Mutating an antibody Fv against a bacterial KTSC domain-containing protein

A phenylalanine on one helix of the target, a bacterial KTSC domain-containing protein, lay among several loops of the starting antibody Fv. Every structure and effect described here came from comparing computed complexes, and none was measured.

Target sequence: MRRKPVNSASVRSIGWQDGTLEVEFVSGDVYQYFEVSEFTYAALVRSDSIGRFINTRIKPHHDFKEV

Starting Fv: VH: QVQLVQSGAEVKKPGSSVKVSCKASGGSIRIYSLSWVRQAPGQGLEWMGWIDIGIGETNYAQKFQGRVIITADESSNTAYMELNSLKSEDTAVYYCAKIRFDFDDDTDYTGVSGLDIWGQGTMVTVSS VL: DIVLTQTPLSLPVSLGDQASISCRSSQSLLDSDGYTLLHWYLQKPGQSPKLLIYKVSNRFSGVPDRFSGSGSGTDFTLKISRVEAEDLGVYFCSQSDDDFRFTFGAGTKLELK

Backbone model:
């Protein structure tokens, strides 16, 4: 999945395609989160803290896998 | 390739309620934000509200606040719009439509770019 | 609340004519990020509306290049360089905001003279 770099202490890059959010963490770990709406992705991109948004709005509410 | 298919026409009496369905195919409704828009015969378009199922959030136009309820059922992949206390002025075609979010380079959100996929419309006639 | 005023309300044309439709907003549509969320739809007889132009001047997928949008601030224009029979119907301008709320103009009916 295509990803774009972001300004975050914990997240290196993010991407979204067809309801799947892909997140590369600064650790080098890459996770996919499923059934993420365009609305939610727009909110993530606009958020004050991408890392906090992922931890509070994504991780608790979406199935995921490490890739 | 998502498609929105709405329930059939309804004839209602003043004071009653109507619930129009909007079933998505070609994708999970959870990843969409859906608006409801109506059009009285020979008139323009009037936005009623939206729902995003993924975060469970709704927003209603002030004119309809207190009379409209927008919901969704993920298991049936269907959104609903219920309009209460019907009046003859509520006679209209009711549409569901998908909100299009616009992104540069697939990652940089640049705003809502309109309603890109529309249901076929549901005629609701309110008469005594 | 933002009001969008379309002129004319009815536009008689012959096939092959250039057509021009105006949309004026009650306040500037330029948002804080520098985007202008002004869109155009076509509703053909008996059909649902279809998105034509988004964010002032961007043609939606499959829209012919004879359609063009322009404008800024409060004044916007949709032009059709050579009207074809499939272009007949009602054109709506619309705006959206940061809360994803929409408003629509009253429509302009493009019809044969």
């Amino acid at each position: 999945m295509r990803r774009k770099p972001v300004n975050s202490a914990s997240v290196r890059s993010i991407g979204w395609q067809d309801g799947t959010l892909e997140v590369e963490f600064v650790s080098g770990d890459v996770y996919q989160y499923f059934e993420v709406s365009e609305f939610t992705y727009a909110a993530l991109v606009r958020s004050d803290s991408i890392g906090r948004f992922i931890n509070t709005r994504i991780k608790p509410h979406h199935d995921f896998k490490e890739v | 390739q998502v498609q929105l298919v709405q329930s059939g026409a309804e004839v209602k009496k003043p004071g009653s309620s109507v619930k129009v369905s909007c079933k998505a195919s070609g994708g999970s409704i959870r990843i969409y934000s859906l608006s409801w828009v109506r059009q009285a015969p020979g008139q323009g378009l009037e936005w009623m509200g939206w729902i995003d199922i993924g975060i469970g959030e709704t927003n209603y136009a002030q004119k309809f606040q207190g009379r409209v309820i927008i919901t969704a059922d993920e298991s049936s992949n269907t959104a609903y719009m219920e309009l209460n206390s019907l009046k003859s002025e509520d006679t209209a075609v009711y549409y569901c439509a998908k909100i299009r979010f616009d992104f540069d380079d697939d990652t940089d959100y640049t705003g809502v770019s309109g309603l890109d996929i529309w249901g076929q419309g549901t005629m609701v006639t309110v008469s005594s | 609340d933002i009001v969008l005023t379309q002129t004319p309300l009815s536009l008689p044309v012959s096939l092959g004519d250039q057509a021009s439709i105006s949309c004026r907003s009650s306040q500037s549509l330029l948002d804080s990020d520098g985007y202008t969320l002004l869109h155009w739809y076509l509703q053909k007889p008996g059909q649902s509306p279809k998105l034509l132009i988004y964010k002032v001047s961007n043609r939606f997928s499959g829209v012919p290049d004879r359609f063009s949008g322009s404008g800024s601030g409060t004044d916007f224009t949709l032009k059709i360089s050579r009207v074809e029979a499939e272009d007949l119907g009602v054109y709506f301008c619309s705006q959206s905001d940061d809360d994803f709320r929409f408003t629509f103009g009253a429509g302009t009916k493009l019809e044969l003279k």

The prefixes H: and L: mark the antibody's heavy and light chains, each numbered sequentially rather than by an antibody convention. Residues without a prefix belong to the target. That phenylalanine, F39, initially touched H:W50, H:D52, H:I55, H:F101 and L:F100, while an acidic stretch of CDR-H3 reached toward R2 and K4. Each design was built on, and compared with, the best sequence so far, called the parent sequence.

1. Carrying D to I at position H:52, in CDR-H2, the antibody was predicted to bind more weakly than the parent sequence. The aspartate had hydrogen-bonded to S37 and packed against F39, whereas the mutant could not be placed reliably on the target. Isoleucine's side chain cannot hydrogen-bond, which may explain the loss.

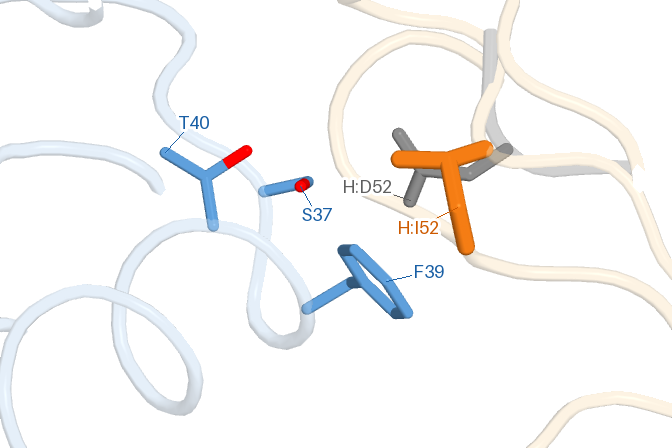
D to I at position H:52 near S37, F39 and T40, with the old side chain gray, the new one orange and target residues blue. Only one of the repeated predictions is pictured each time, with dashes for its possible hydrogen bonds; the text counts only contacts that most of the models share.

2. With S to I at position H:33, in CDR-H1, the design underperformed the parent sequence in the predictions. The serine had only grazed F39, and the mutant gave no dependable complex. There may have been too little room for isoleucine.

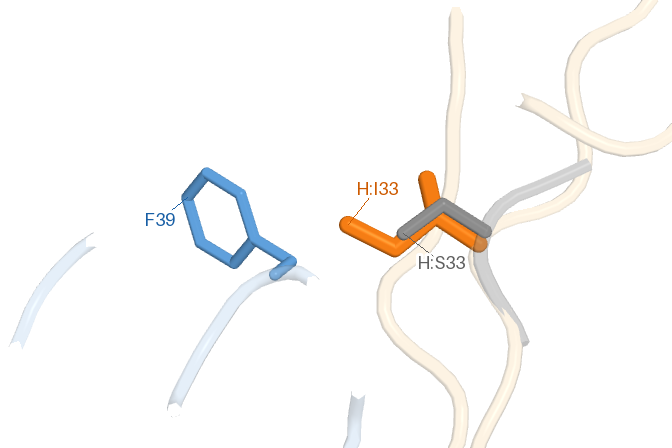
S to I at position H:33, beside F39.

3. The calculations indicated that I to F at position H:55, in CDR-H2, favored complex formation. Isoleucine had reached only F39. Phenylalanine also packed against T40, A43, F53 and R57, and its backbone hydrogen-bonded to R57. The broad ring probably filled out this largely nonpolar patch, outweighing a lost salt bridge between H:D105 and K4. This design became the parent sequence.

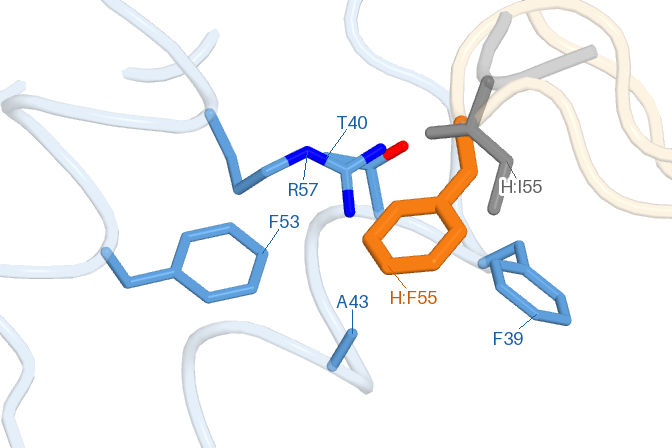
I to F at position H:55, with F39, T40, A43, F53 and R57.

4. With T to V at position H:110, in CDR-H3, the target was expected to be held about as tightly as before. Neither side chain touched it consistently, and the loss of a salt bridge between H:K98 and E38 had no evident cost. The parent sequence was kept.

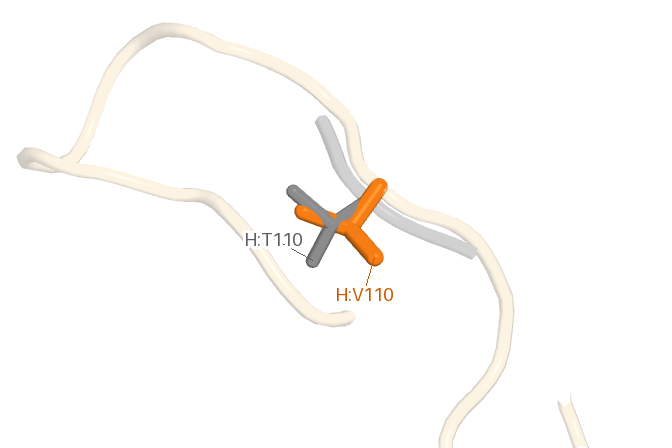
T to V at position H:110, with no target residue near enough to draw.

5. Together, S to T at position H:33 and F to Y at position L:100 helped predicted binding. Threonine, like serine, only brushed F39. In CDR-L3, tyrosine preserved the ring's packing on F39 and added a hydrogen bond to R46, while H:F103 gained contact with E38. The new hydroxyl was a plausible contributor, but neither mutation was tested alone. Both were carried forward.

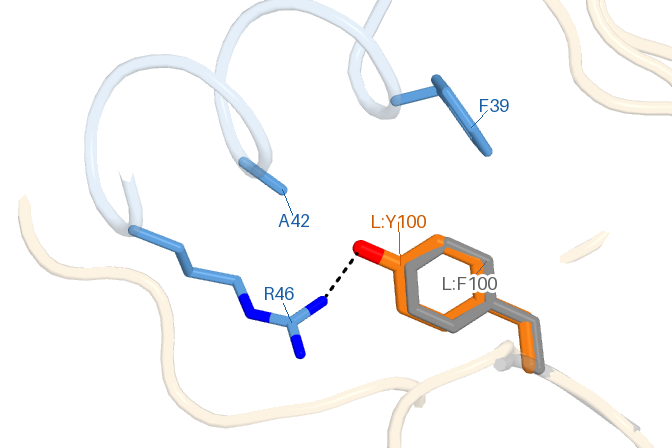
F to Y at position L:100, with F39, A42 and R46.

6. A design carrying T to R at position H:33, F to K at H:101 and F to I at H:103 was predicted to be a far weaker binder. The CDR-H3 phenylalanines had covered E38, F39, Y41 and A42 between them, and no credible complex remained. Losing both rings while adding positive charges near F39 probably disrupted the packing, although the blame could not be divided.

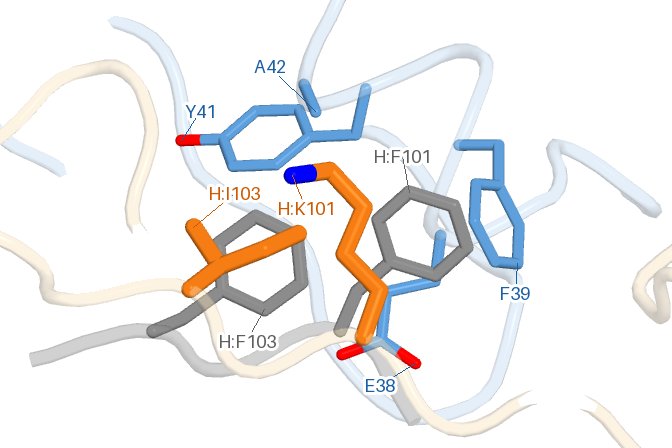
F to K at position H:101 and F to I at H:103, with E38, F39, Y41 and A42.

7. Combining T to W at position H:33, F to H at H:103 and Y to W at H:109 ranked far below the parent sequence in modelled binding. H:F103 had rested on E38, Y41 and A42, and H:Y109 on A42 and R46. The mutant's placement was uncertain. Bulky tryptophans may have crowded the helix, and histidine may have been too polar for it.

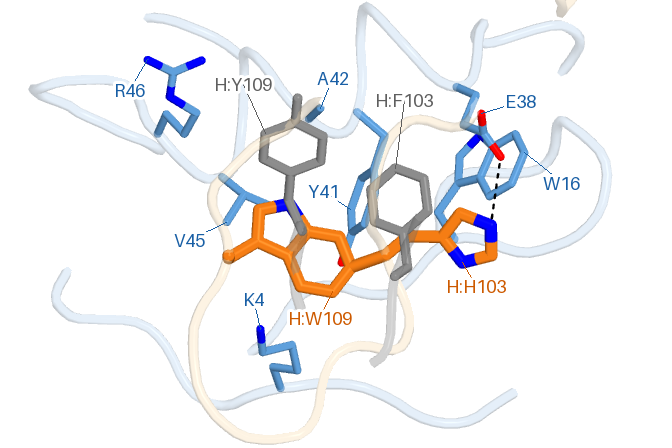
F to H at position H:103 and Y to W at H:109, with target residues including E38, Y41, A42 and R46.

8. According to the calculations, Y to H at position H:32, F to L at H:101 and D to A at L:98 together disfavored complex formation. Histidine lost the tyrosine's faint contact with S37. Leucine packed on E38 and made a backbone hydrogen bond to it, but no longer covered F39 or A42. The hydrogen bonds to R46 from the L:98 backbone and from L:Y100 both disappeared. A looser grip on the helix was the likely cause.

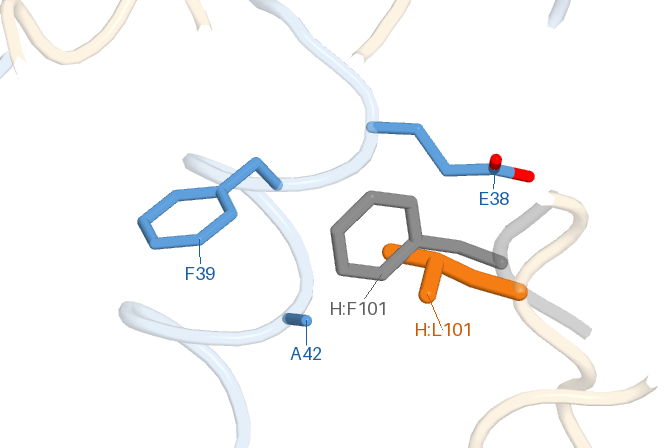
F to L at position H:101, with E38, F39 and A42.

9. With E to K at position H:57, T to V at H:110 and L to D at L:37, the target was expected to be held more tightly. Lysine packed on F39 as glutamate had, and L:37, in CDR-L1, made no lasting contact in either form. Valine now lay against A42, V45 and R46, a surface suited to a small nonpolar group. Because that mutation had been neutral in design 4, its contribution may have depended on its neighbors. CDR-H1 contacts also shifted, with H:R30 bonding to the backbone of E35 instead of H61. All three mutations entered the parent sequence.

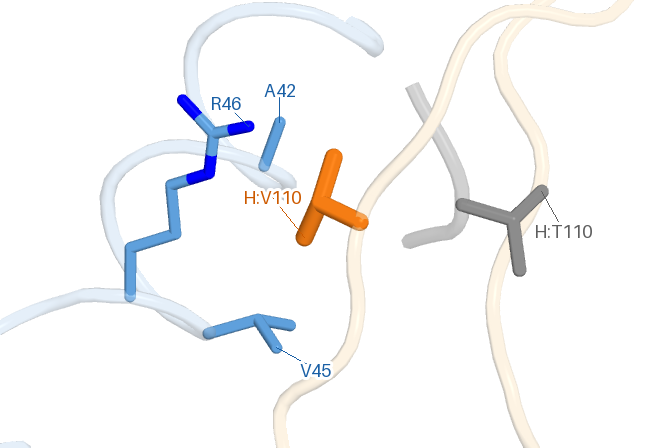
T to V at position H:110, with A42, V45 and R46.

10. D to V at position H:105, in CDR-H3, hurt predicted binding. The aspartate had by then formed a salt bridge with R2, against which valine could only pack. A nonpolar group probably suited this basic patch less well, though contacts elsewhere changed too, including the loss of H:F103 packing on V45.

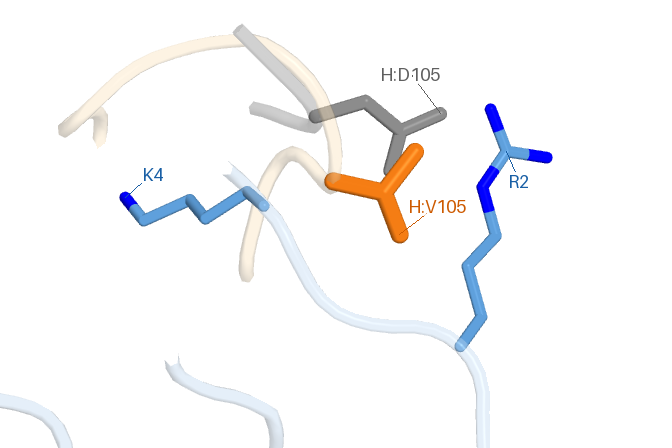
D to V at position H:105, with R2 and K4.

11. Carrying D to N at positions H:108 and L:31, the antibody was predicted to bind much as the parent sequence did. H:N108 packed on V45 just as aspartate had, and L:31 stayed clear of the target. The bridge from H:D105 to R2 vanished without a net penalty, so that bridge alone may not explain design 10. Neither mutation was kept.

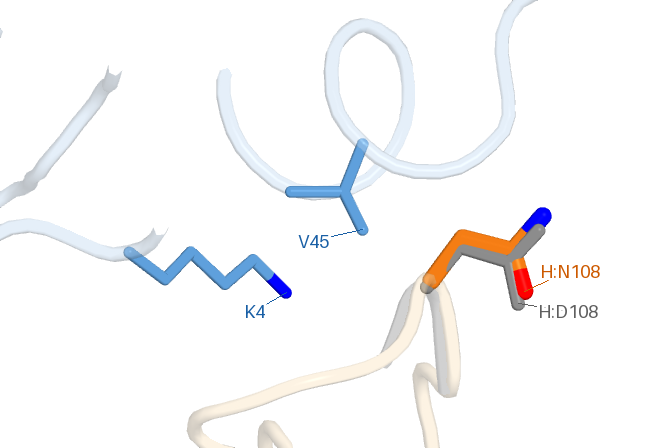
D to N at position H:108, with K4 and V45.

12. Pairing D to N at position H:108 with D to S at L:99 matched the parent sequence in the predictions. Packing on V45 again persisted, and L:99 had no stable contact before or after. Shape seemed to matter more than negative charge at H:108. The parent sequence stayed unchanged.

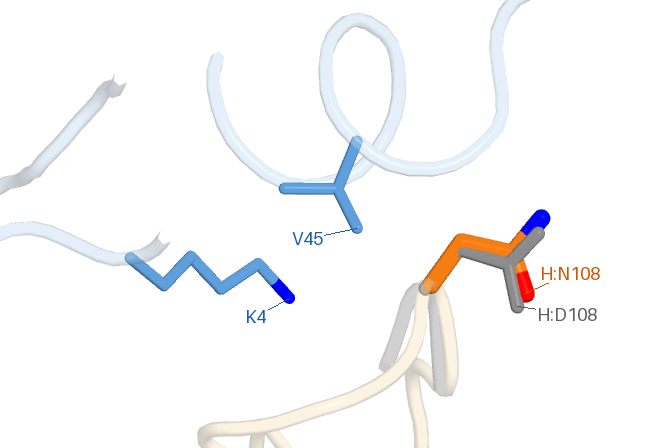
D to N at position H:108 in this design, with K4 and V45.

13. The calculations indicated that D to R at position H:52, F to Y at H:103 and D to Y at H:104 strongly disfavored complex formation. The original residues had supplied the hydrogen bond to S37, packing along the helix and a backbone hydrogen bond to K4, respectively. No trustworthy complex emerged. Design 1 made the loss of H:D52 a suspect, but either tyrosine could have contributed.

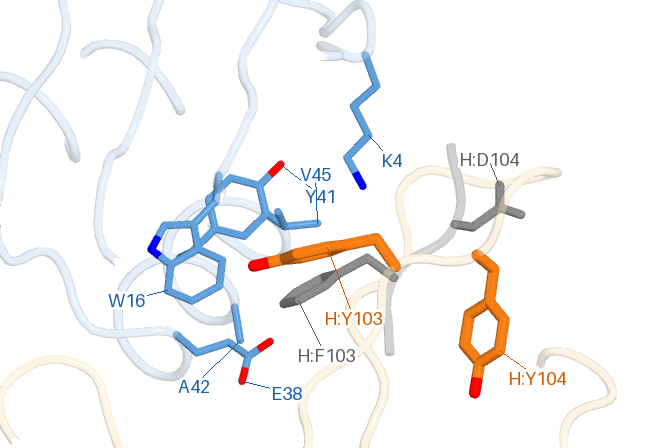
F to Y at position H:103 and D to Y at H:104, overlaid on the parent sequence's pose, with target residues including K4, E38, Y41 and V45.

14. With R to W at position H:30, F to Y at H:55 and D to G at H:104, the target was expected to be held more weakly. Tryptophan packed on G19, E35 and V36 but gave up arginine's hydrogen bond to the E35 backbone. Tyrosine retained phenylalanine's packing partners, and glycine kept the backbone bond to K4. Removing a positive charge beside E35, or loosening CDR-H3 with glycine, might account for the decline.

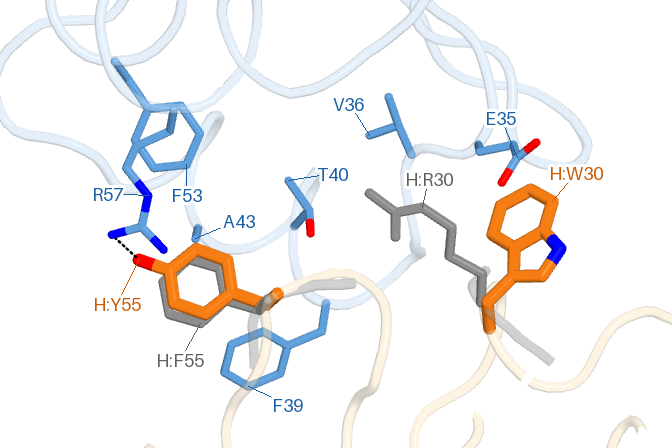
F to Y at position H:55 and R to W at H:30, with target residues including E35, V36, F39, F53 and R57.

15. Y to N at position L:35, together with D to E at L:98, severely hurt predicted binding. L:35 had no regular target contact either way. Glutamate kept the negative charge but only skimmed R46, and the backbone hydrogen bond was lost, as in design 8. H:F103 left V45, while H:Y109 regained A42 and R46. These changes did not fully explain so large a drop.

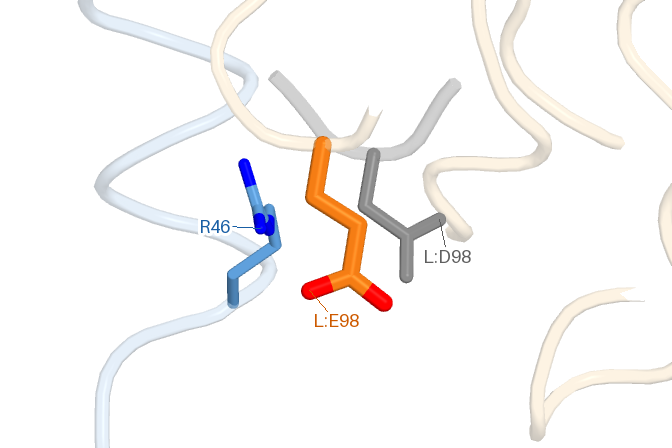
D to E at position L:98, beside R46.

16. Carrying F to M at position H:55, T to R at H:107 and D to K at H:108, the antibody was predicted to be a much weaker binder. Methionine lost the contact with A43 and the backbone bond to R57. The CDR-H3 mutations gave up a backbone bond to K4 and packing on V45. The new positive charges may have been repelled by R2 and K4, though their effect could not be separated from losing the ring.

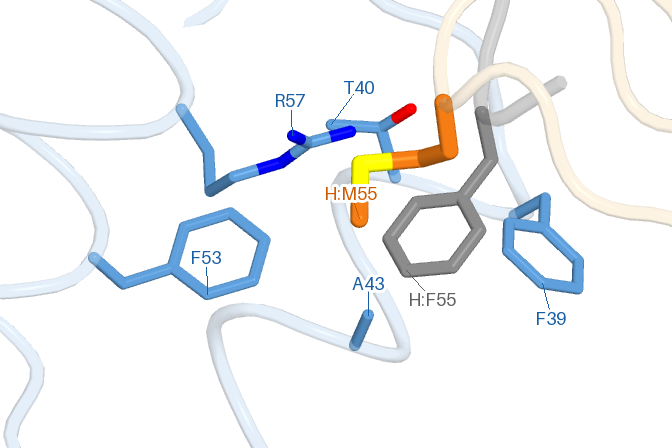
F to M at position H:55, with F39, T40, A43, F53 and R57.

Design 9 was the best overall, with a confidently modelled interface and far better predicted binding than the start. It carried H:T33, H:F55, H:K57, H:V110, L:D37 and L:Y100.

Final Fv: VH: QVQLVQSGAEVKKPGSSVKVSCKASGGSIRIYTLSWVRQAPGQGLEWMGWIDIGFGKTNYAQKFQGRVIITADESSNTAYMELNSLKSEDTAVYYCAKIRFDFDDDTDYVGVSGLDIWGQGTMVTVSS VL: DIVLTQTPLSLPVSLGDQASISCRSSQSLLDSDGYTDLHWYLQKPGQSPKLLIYKVSNRFSGVPDRFSGSGSGTDFTLKISRVEAEDLGVYFCSQSDDDYRFTFGAGTKLELK

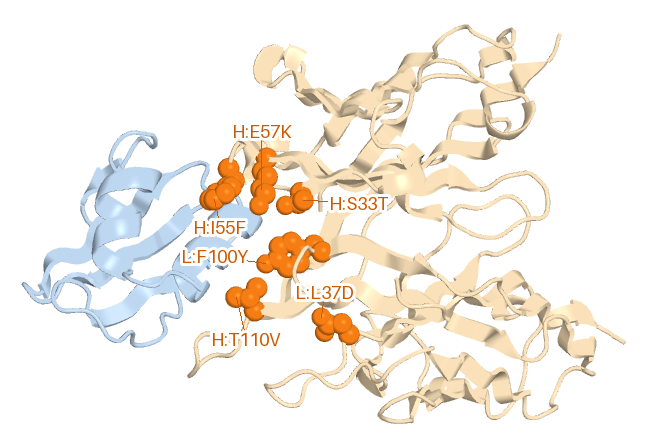
The whole final complex, with the target pale blue, the antibody pale orange and side chains differing from the start as orange spheres.

The predictions favored aromatic coverage of the helix bearing F39. The clearest evidence was for phenylalanine at H:55, spanning F39, T40, A43, F53 and R57. H:W50, H:F101 and L:Y100 also enclosed F39, while H:F103 and the small nonpolar H:V110 covered A42 and V45. Around this packing, the favored polar residues were aspartate at H:52 for S37, arginine at H:30 for E35, and L:D98 and the L:Y100 hydroxyl for R46. Aspartate was preferred to valine at H:105, near R2, whereas H:108 accepted asparagine.

The predictions argued against anything larger than threonine at H:33, replacing H:D52, H:F101, H:F103 or L:D98, and adding positive charge to the part of CDR-H3 facing R2 and K4. Most of these warnings came from combined mutations, so they are less certain for any single position.